# Tuning a nanobody against ureidoglycolate hydrolase

A lysine ends the target chain, a bacterial ureidoglycolate hydrolase, offering a positive charge and a backbone open to hydrogen bonds. Nearby lie a hydrophobic patch and a highly charged loop.

Target: MEIKVKYPTPDNFTKFGTIVVPSFKESPATFSENHNYWHNVADISQLGEEGTVGFLEIKRKEREFVLDKIERHRYALETFIPISGVGIFCLAPATPDKNVPDISSIEAFWIDGTASFFLAPGVWHWLPFTLTPEMKFVLLLKKSTVEKDLEIVDLPEKVKIVLTK

Starting nanobody: QVQLVESGGGLVQPGGSLRLSCAASRSISDIISLGWYRQAPGKERESVASHVDDTIPDYADSVKGRFTISRDNAKNTVYLQMNSLKPEDTAVYYCTTLGSGSSSLSWGQGTQVTVSS

Computed backbone of the complex, before any changes:
């Protein structure tokens, strides 16, 4: 199975959660000659009192861009805020009534540092593939997510990630 | 498939400079990513520099400020300028490319860089 990489947009990301990009349809909440501010662009209240900040560092490995495993957190949203690097994020919509993703629904998105990814609870994802020597992210998640809310599954077939301009 | 041939390696003293070149068998102007890896004895290969399409070049922390990746599209050549070399930079250096429509890197044969007094 092959999938092509694409840029995330507010329209094409809705099934995975919220994407925050530097392009808004609404007028800014406040503005001046040298700034614009949009408020309430994503909701993290689901994290509640268990909310925490993580830091993710990915070092580039010598491997093909092939997805053969995927993971989810059923009970927590997870936010990936890029700090540095360029890479590819593979996602599938949540499947609350199943223990596996729908493999035909897997999509691949560029991480070019311009967008922040707010994954809804249960959204399937994998560690980003990096095209740079390293990638770094600030993560928002629940304190218990890593220890108590992690499901990893093998995909029934390998998914090749085909890079396009 | 792109064929890649590295050159410019050699023996250099600590603090010295070398410029690696990588000749490509076809145009590099439409390649998504250009990069350099290195492999020191007994170590895994590591990415040291990359230039992804329209982005700013990126570097491993261990070489930032010392190494510079560049390209000459007219000559189909990728370069790695290495300054302030340290013994830790001793490795075989590999040129890599990632073409549009691909899911894996193309690799050169490697060129040896040795930093020793």
């Amino acid at each position: 199975m092959e999938i092509k990489v694409k840029y995330p947009t507010p329209d094409n990301f809705t099934k995975f959660g919220t994407i925050v990009v530097p392009s808004f349809k609404e007028s800014p909440a406040t503005f001046s000659e040298n700034h614009n501010y949009w408020h309430n662009v994503a909701d993290i209240s689901q994290l509640g009192e268990e909310g925490t900040v993580g830091f993710l560092e990915i070092k580039r490995k010598e491997r093909e861009f092939v997805l053969d495993k995927i993971e989810r957190h059923r009970y927590a949203l997870e936010t990936f805020i890029p700090i540095s690097g360029v890479g590819i994020f593979c996602l599938a919509p949540a499947t609350p009534d199943k223990n596996v993703p729908d493999i035909s629904s897997i999509e691949a998105f560029w991480i070019d540092g311009t967008a922040s990814f707010f994954l809804a609870p249960g959204v399937w994802h994998w560690l980003p593939f990096t095209l740079t020597p390293e990638m770094k992210f600030v993560l928002l998640l629940k304190k218990s997510t890593v220890e108590k809310d992690l499901e990893i599954v093998d995909l029934p077939e390998k998914v090749k990630i085909v890079l396009t301009k | 498939q792109v064929q890649l041939v590295e050159s410019g390696g050699g023996l250099v003293q600590p603090g010295g400079s070398l410029r690696l070149s990588c000749a490509a068998s076809r145009s590099i102007s439409d390649i998504i990513s250009l990069g350099w890896y290195r492999q020191a004895p007994g170590k895994e290969r590591e990415s040291v520099a990359s230039h992804v399409d329209d982005t700013i070049p990126d570097y491993a922390d261990s070489v930032k400020g010392r190494f510079t990746i560049s390209r000459d599209n007219a000559k189909n050549t990728v370069y790695l300028q290495m300054n302030s070399l340290k013994p830790e930079d001793t490795a075989v250096y590999y040129c890599t490319t990632l073409g549009s429509g691909s899911s894996s890197l193309s690799w050169g044969q490697g060129t040896q860089v040795t930093v020793s007094s």

All structures and binding effects here are computed estimates that await experimental confirmation. Numbering is sequential along each chain, not by an antibody scheme.

At the start, the binder's CDR1 meets that lysine, K165. CDR2 lies against target V86 and L131 to P133, and CDR3 pairs its backbone with target F65 and L163.

## 1. Position 55

With T to H at binder position 55, predicted binding stays put. Threonine rests against target V86, and the larger histidine also reaches target D112. The added contact brings no clear gain, so the starting design remains the current lead.

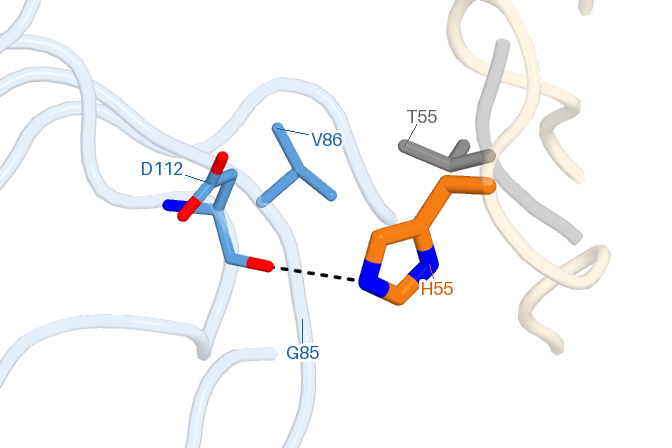
T to H at position 55, with the old side chain gray, the new one orange, and target G85, V86 and D112 blue. Each close-up shows one of several predicted models, with close polar atoms joined by dashes; the description keeps to bonds found in a majority of the models.

## 2. Positions 55 and 100

Predicted verdict on T to H at position 55 with S to E at position 100: improved binding. H55 again meets target V86 and D112. Where serine only grazes the target's tail, glutamate lies against T164 and hydrogen-bonds to the K165 backbone. Binder D53 gains a salt bridge to that lysine, while binder S29 loses its bond to it.

Since H55 alone is neutral, glutamate appears to make the difference, probably through its reach. Both substitutions enter the current lead.

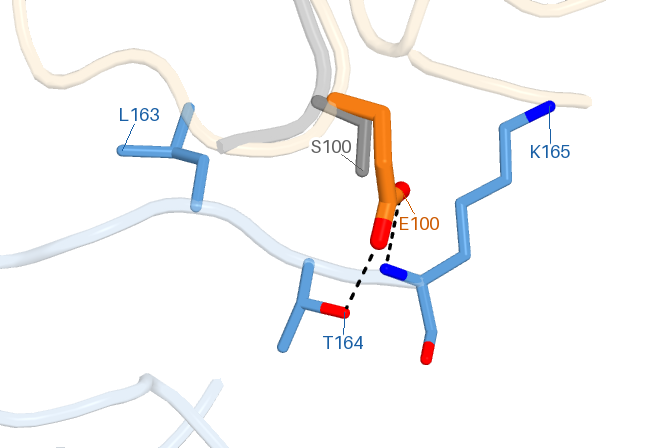
S to E at position 100, beside target L163, T164 and K165.

## 3. Positions 50, 100 and 105

Next come S to T at position 50, E to M at 100 and L to A at 105. Predicted call: greatly reduced binding. T50 keeps the hydrogen bond to the target L131 backbone and adds contact with target T132. Methionine touches target K165 without glutamate's hydrogen bond, and A105 loses a backbone bond to target R63. Either loss could contribute.

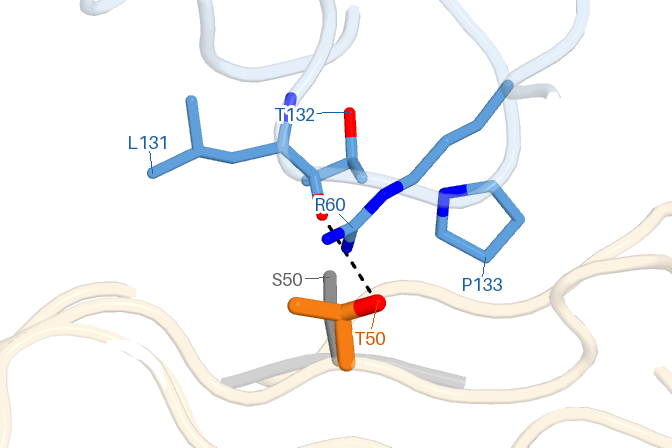
S to T at position 50, near target R60, L131, T132 and P133.

## 4. Position 58

Change: D to E at position 58. Modelled hold on the target: neither tighter nor looser. Both acids sit against target T132, which binder S50 now also touches. The extra length seems merely tolerated, and aspartate stays.

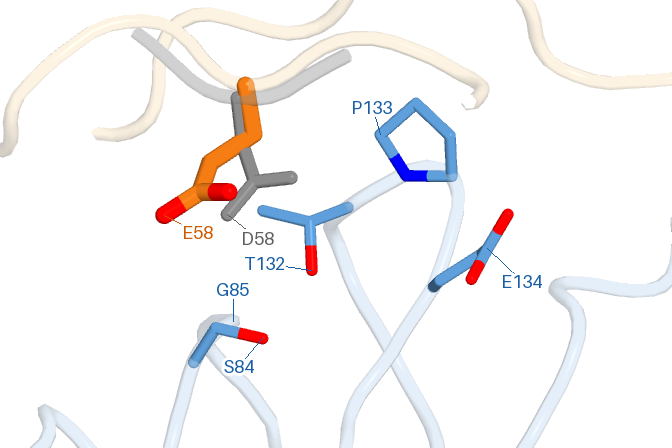
D to E at position 58, near target G85, T132 and P133.

## 5. Positions 50 and 104

With S to F at position 50 and S to N at 104, the predicted interaction is severely undermined. In the current lead, S50 bonds to the target L131 backbone and S104 rests on target E64. The variant has no reliable placement, so its contacts are unknown. A phenyl ring may crowd the space of a small hydroxyl, though N104 could also contribute.

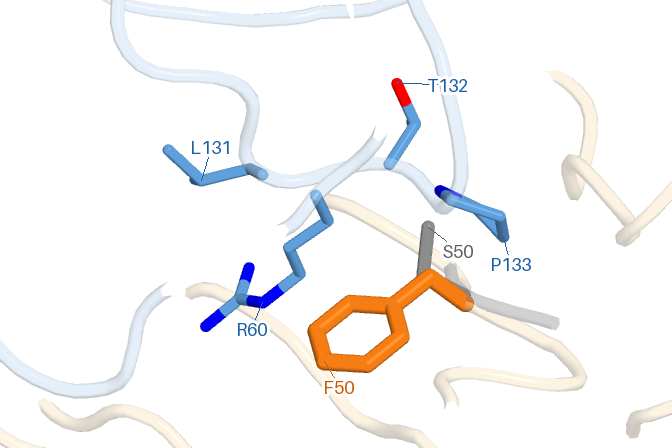
S to F at position 50, with target R60, L131, T132 and P133.

## 6. Positions 29 and 100

For S to T at position 29 with E to M at 100, computed binding seems weaker than for the current lead. Either residue at 29 only brushes target K165. Methionine again gives up the bond to that lysine's backbone and the contact with target T164, making it the likelier cause.

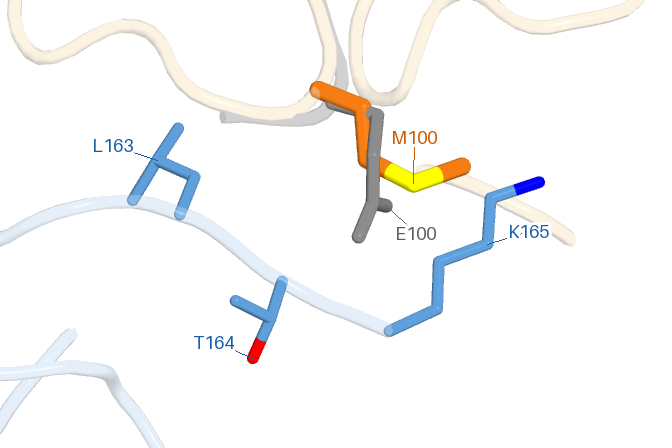
E to M at position 100, beside target L163, T164 and K165.

## 7. Positions 31, 58 and 100

With I to F at position 31, D to E at 58 and E to D at 100, predicted binding goes down. Position 31 stays marginal to target K165, and E58 touches target G85 and T132. D100 keeps the charge but only skims target L163, suggesting it is too short for glutamate's contacts. Binder S102 also loses its backbone bond to L163, and gains elsewhere do not compensate.

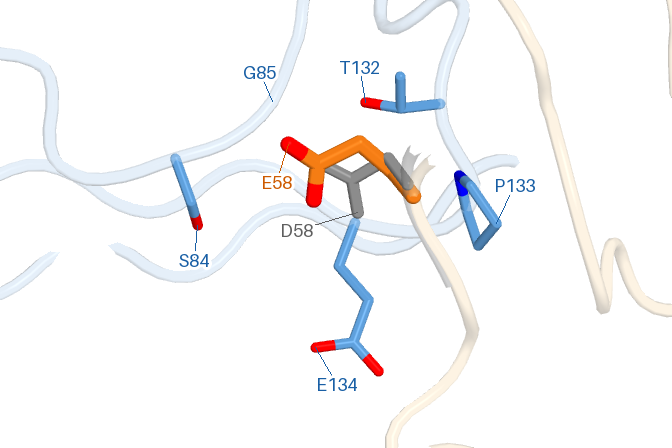
D to E at position 58, with target S84, G85 and T132.

## 8. Positions 58 and 98

Predicted verdict on D to G at position 58 with L to V at 98: steady binding. Glycine largely lets go of target T132. Valine loses target L131 but keeps F65 and L163, which may be enough of the hydrophobic patch. Binder S29 regains its bond to target K165. Neither substitution is kept.

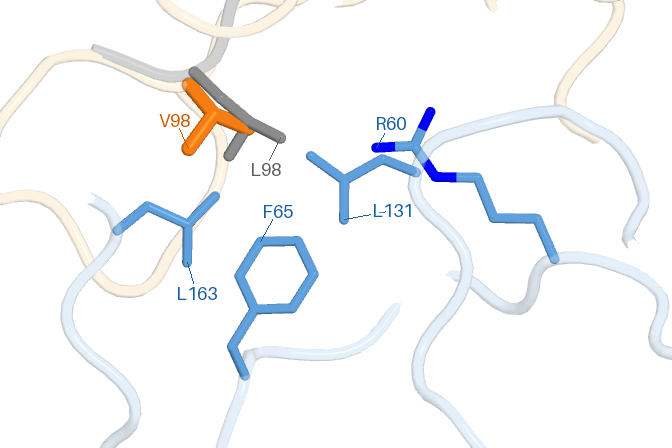
L to V at position 98, near target F65, L131 and L163.

## 9. Positions 50, 98 and 105

This variant has S to H at position 50, L to G at 98 and L to N at 105. Predicted call: sharply reduced binding. No dependable bound arrangement emerges. Histidine may crowd target L131, glycine removes the side chain covering the hydrophobic patch, and asparagine might disturb the backbone bond to target R63. These effects cannot be separated.

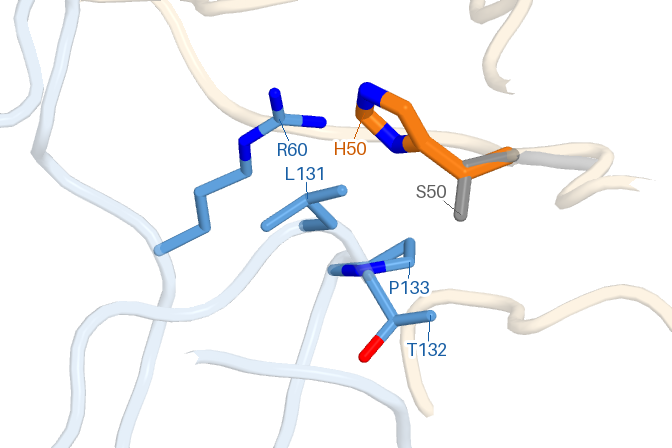
S to H at position 50, laid onto the earlier design's pose, near target R60, L131 and T132.

## 10. Positions 32, 58 and 104

Change: I to R at position 32, D to E at 58 and S to Y at 104. Modelled hold: far looser. The variant cannot be placed with confidence. In the current lead, I32 nestles among target W110, L163, T164 and K165, where a positive charge is plausibly unwelcome. Tyrosine adds bulk by target E64. E58 alone is neutral, so suspicion falls on the other two.

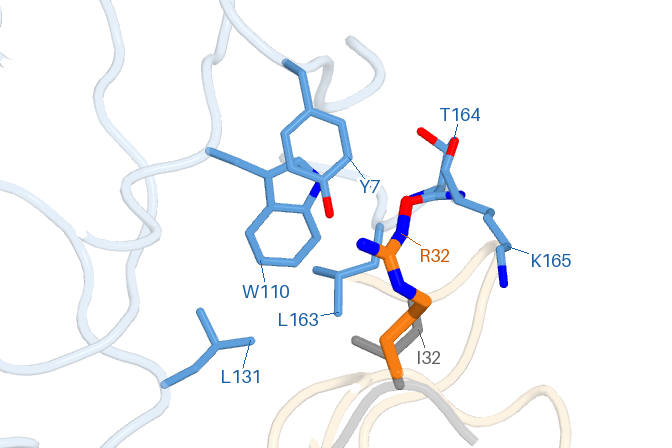
I to R at position 32, with target W110, L163, T164 and K165.

## 11. Position 54

Owing to D to G at position 54, the predicted interaction is reinforced. Neither residue makes lasting contact with the target, so contacts do not explain this. Glycine might ease the CDR2 turn or relieve repulsion from neighbouring acids. G54 joins the current lead.

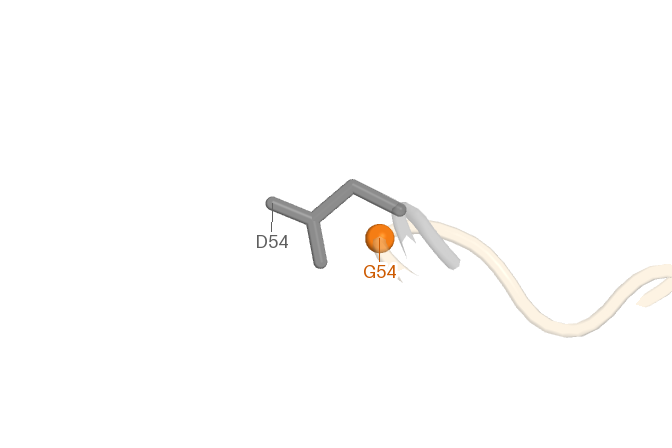
D to G at position 54, with no target residue close enough to draw.

## 12. Positions 50, 100 and 104

For S to P at position 50, E to Y at 100 and S to R at 104, computed binding seems far weaker than for the current lead. The bound geometry is uncertain. Proline lacks the hydroxyl that can bond to target L131 and may distort the binder's strand. Tyrosine replaces a glutamate now bonded to both target T164 and K165, and arginine may be too large beside target E64.

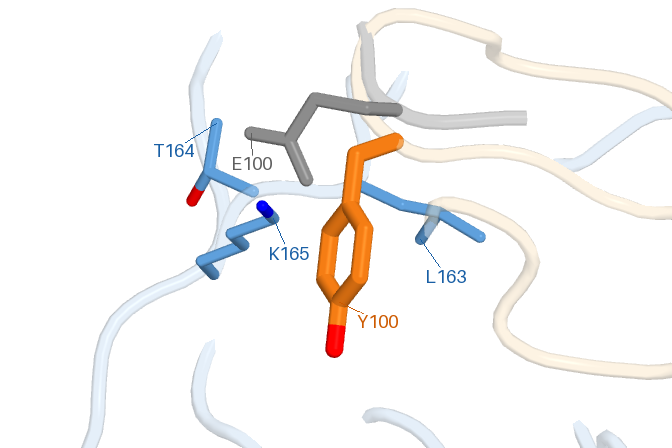
E to Y at position 100, with target L163, T164 and K165.

## 13. Positions 29 and 58

With S to D at position 29 and D to E at 58, predicted binding stays where it is. D29 turns a glancing contact with target K165 into a backbone hydrogen bond. E58 keeps target T132 and bonds to the target G85 backbone. These bonds may only replace ones to water, and the current lead stands.

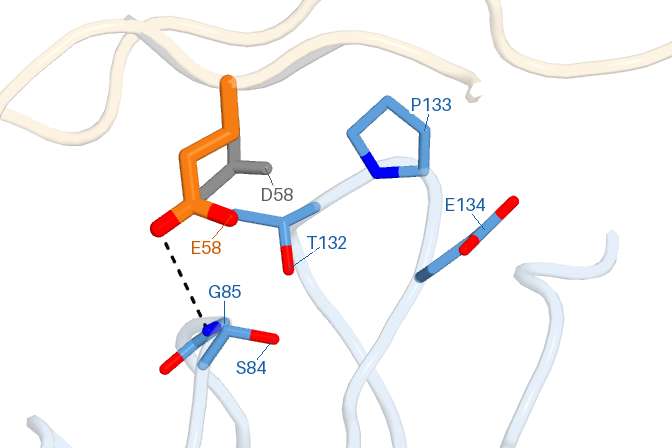
D to E at position 58, beside target G85, T132 and E134.

## 14. Positions 98, 100 and 102

Predicted verdict on L to M at position 98, E to Q at 100 and S to T at 102: steady binding. Methionine keeps target F65 and L163 but not L131, and T102 preserves the backbone pairing with L163. Glutamine loses the bonds to the target's tail. New bonds from binder S29 to target K165 and binder S103 to target E64 may compensate. Nothing is carried forward.

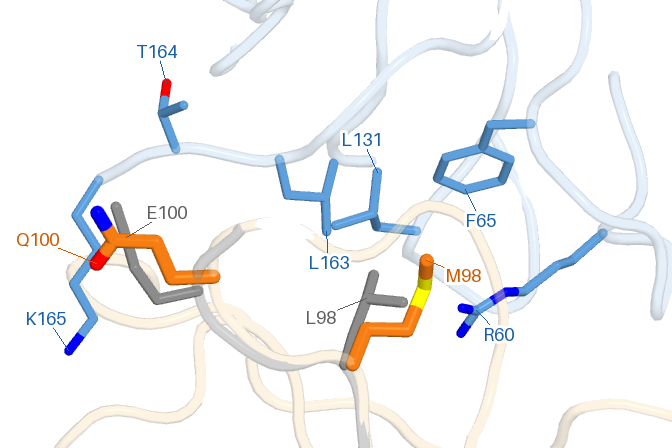
L to M at position 98 and E to Q at 100, near target F65, L163, T164 and K165.

## 15. Positions 31, 53 and 100

Next are I to F at position 31, D to I at 53 and E to D at 100. Predicted call: greatly reduced binding. Each removes a polar link to target K165: the backbone bond from I31, the salt bridge from D53 and the hydrogen bond from E100. Their combined loss probably outweighs the bond that binder S29 regains.

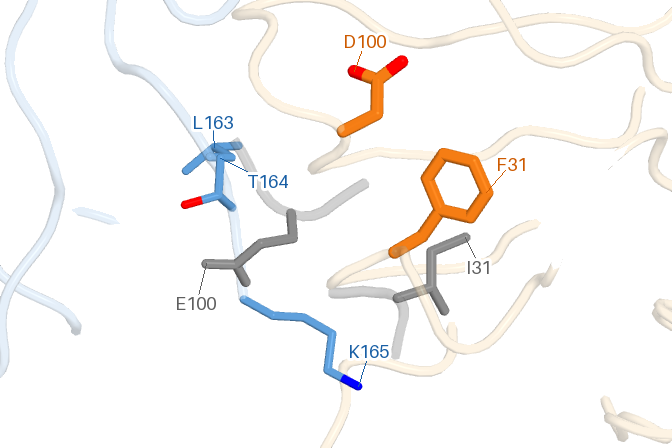
E to D at position 100 and I to F at 31, with target L163, T164 and K165.

## 16. Positions 58, 98 and 99

Change: D to E at position 58, L to V at 98 and G to L at 99. Modelled hold: tighter. E58 adds a bond to the target G85 backbone, V98 keeps target F65 and L163, and L99, like glycine, hardly reaches L163. Binder D30 gains a salt bridge to target K165, and binder S50 settles against target T132 and P133.

E58 and V98 each appear in earlier neutral variants. Leucine may stiffen CDR3, but it is never tested alone, so credit belongs to the combination. All three are kept.

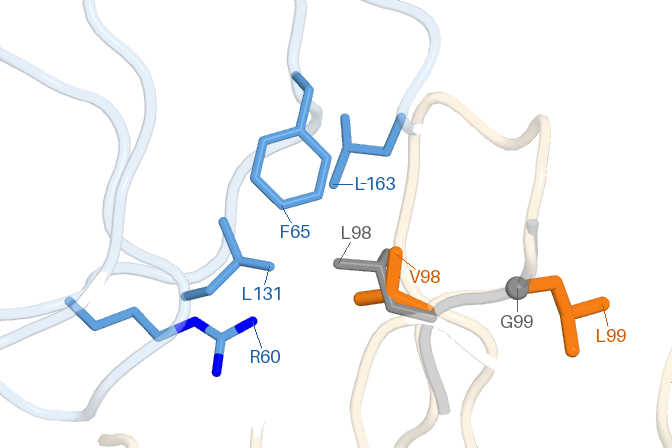
L to V at position 98 and G to L at 99, near target F65, L131 and L163.

## What this target wants

The best design carries G54, H55, E58, V98, L99 and E100. It is predicted to bind far better than the start, with a confidently modelled interface.

Final nanobody: QVQLVESGGGLVQPGGSLRLSCAASRSISDIISLGWYRQAPGKERESVASHVDGHIPEYADSVKGRFTISRDNAKNTVYLQMNSLKPEDTAVYYCTTVLEGSSSLSWGQGTQVTVSS

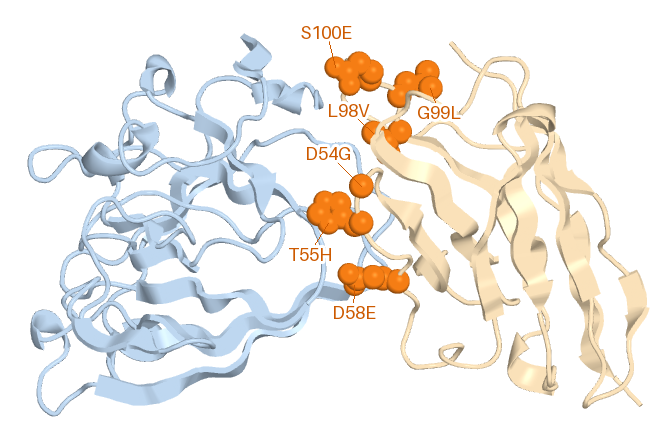
The final complex, with the target pale blue, the binder pale orange and side chains that differ from the start as orange spheres.

The predictions favor surrounding target K165 with acids: binder D30 and D53 for salt bridges, and E100 to reach its backbone. They favor hydrophobic residues nearby, with binder I32 against target W110 and L163, and valine, leucine or methionine at 98 against target F65 and L163. Small residues at binder 101 to 103 pair with the target's backbone, as does the hydroxyl of binder S50, while framework Y37, E44 and R45 meet the target's R60 to E62 loop. Glycine is favored over aspartate at binder 54, and 55 and 58 are tolerant.

In the binder, the predictions argue against methionine or aspartate at 100, rings at 50, larger residues at 104, arginine at 32 and stripping the side chain at 98. These cautions all come from combined substitutions, so each remains an inference.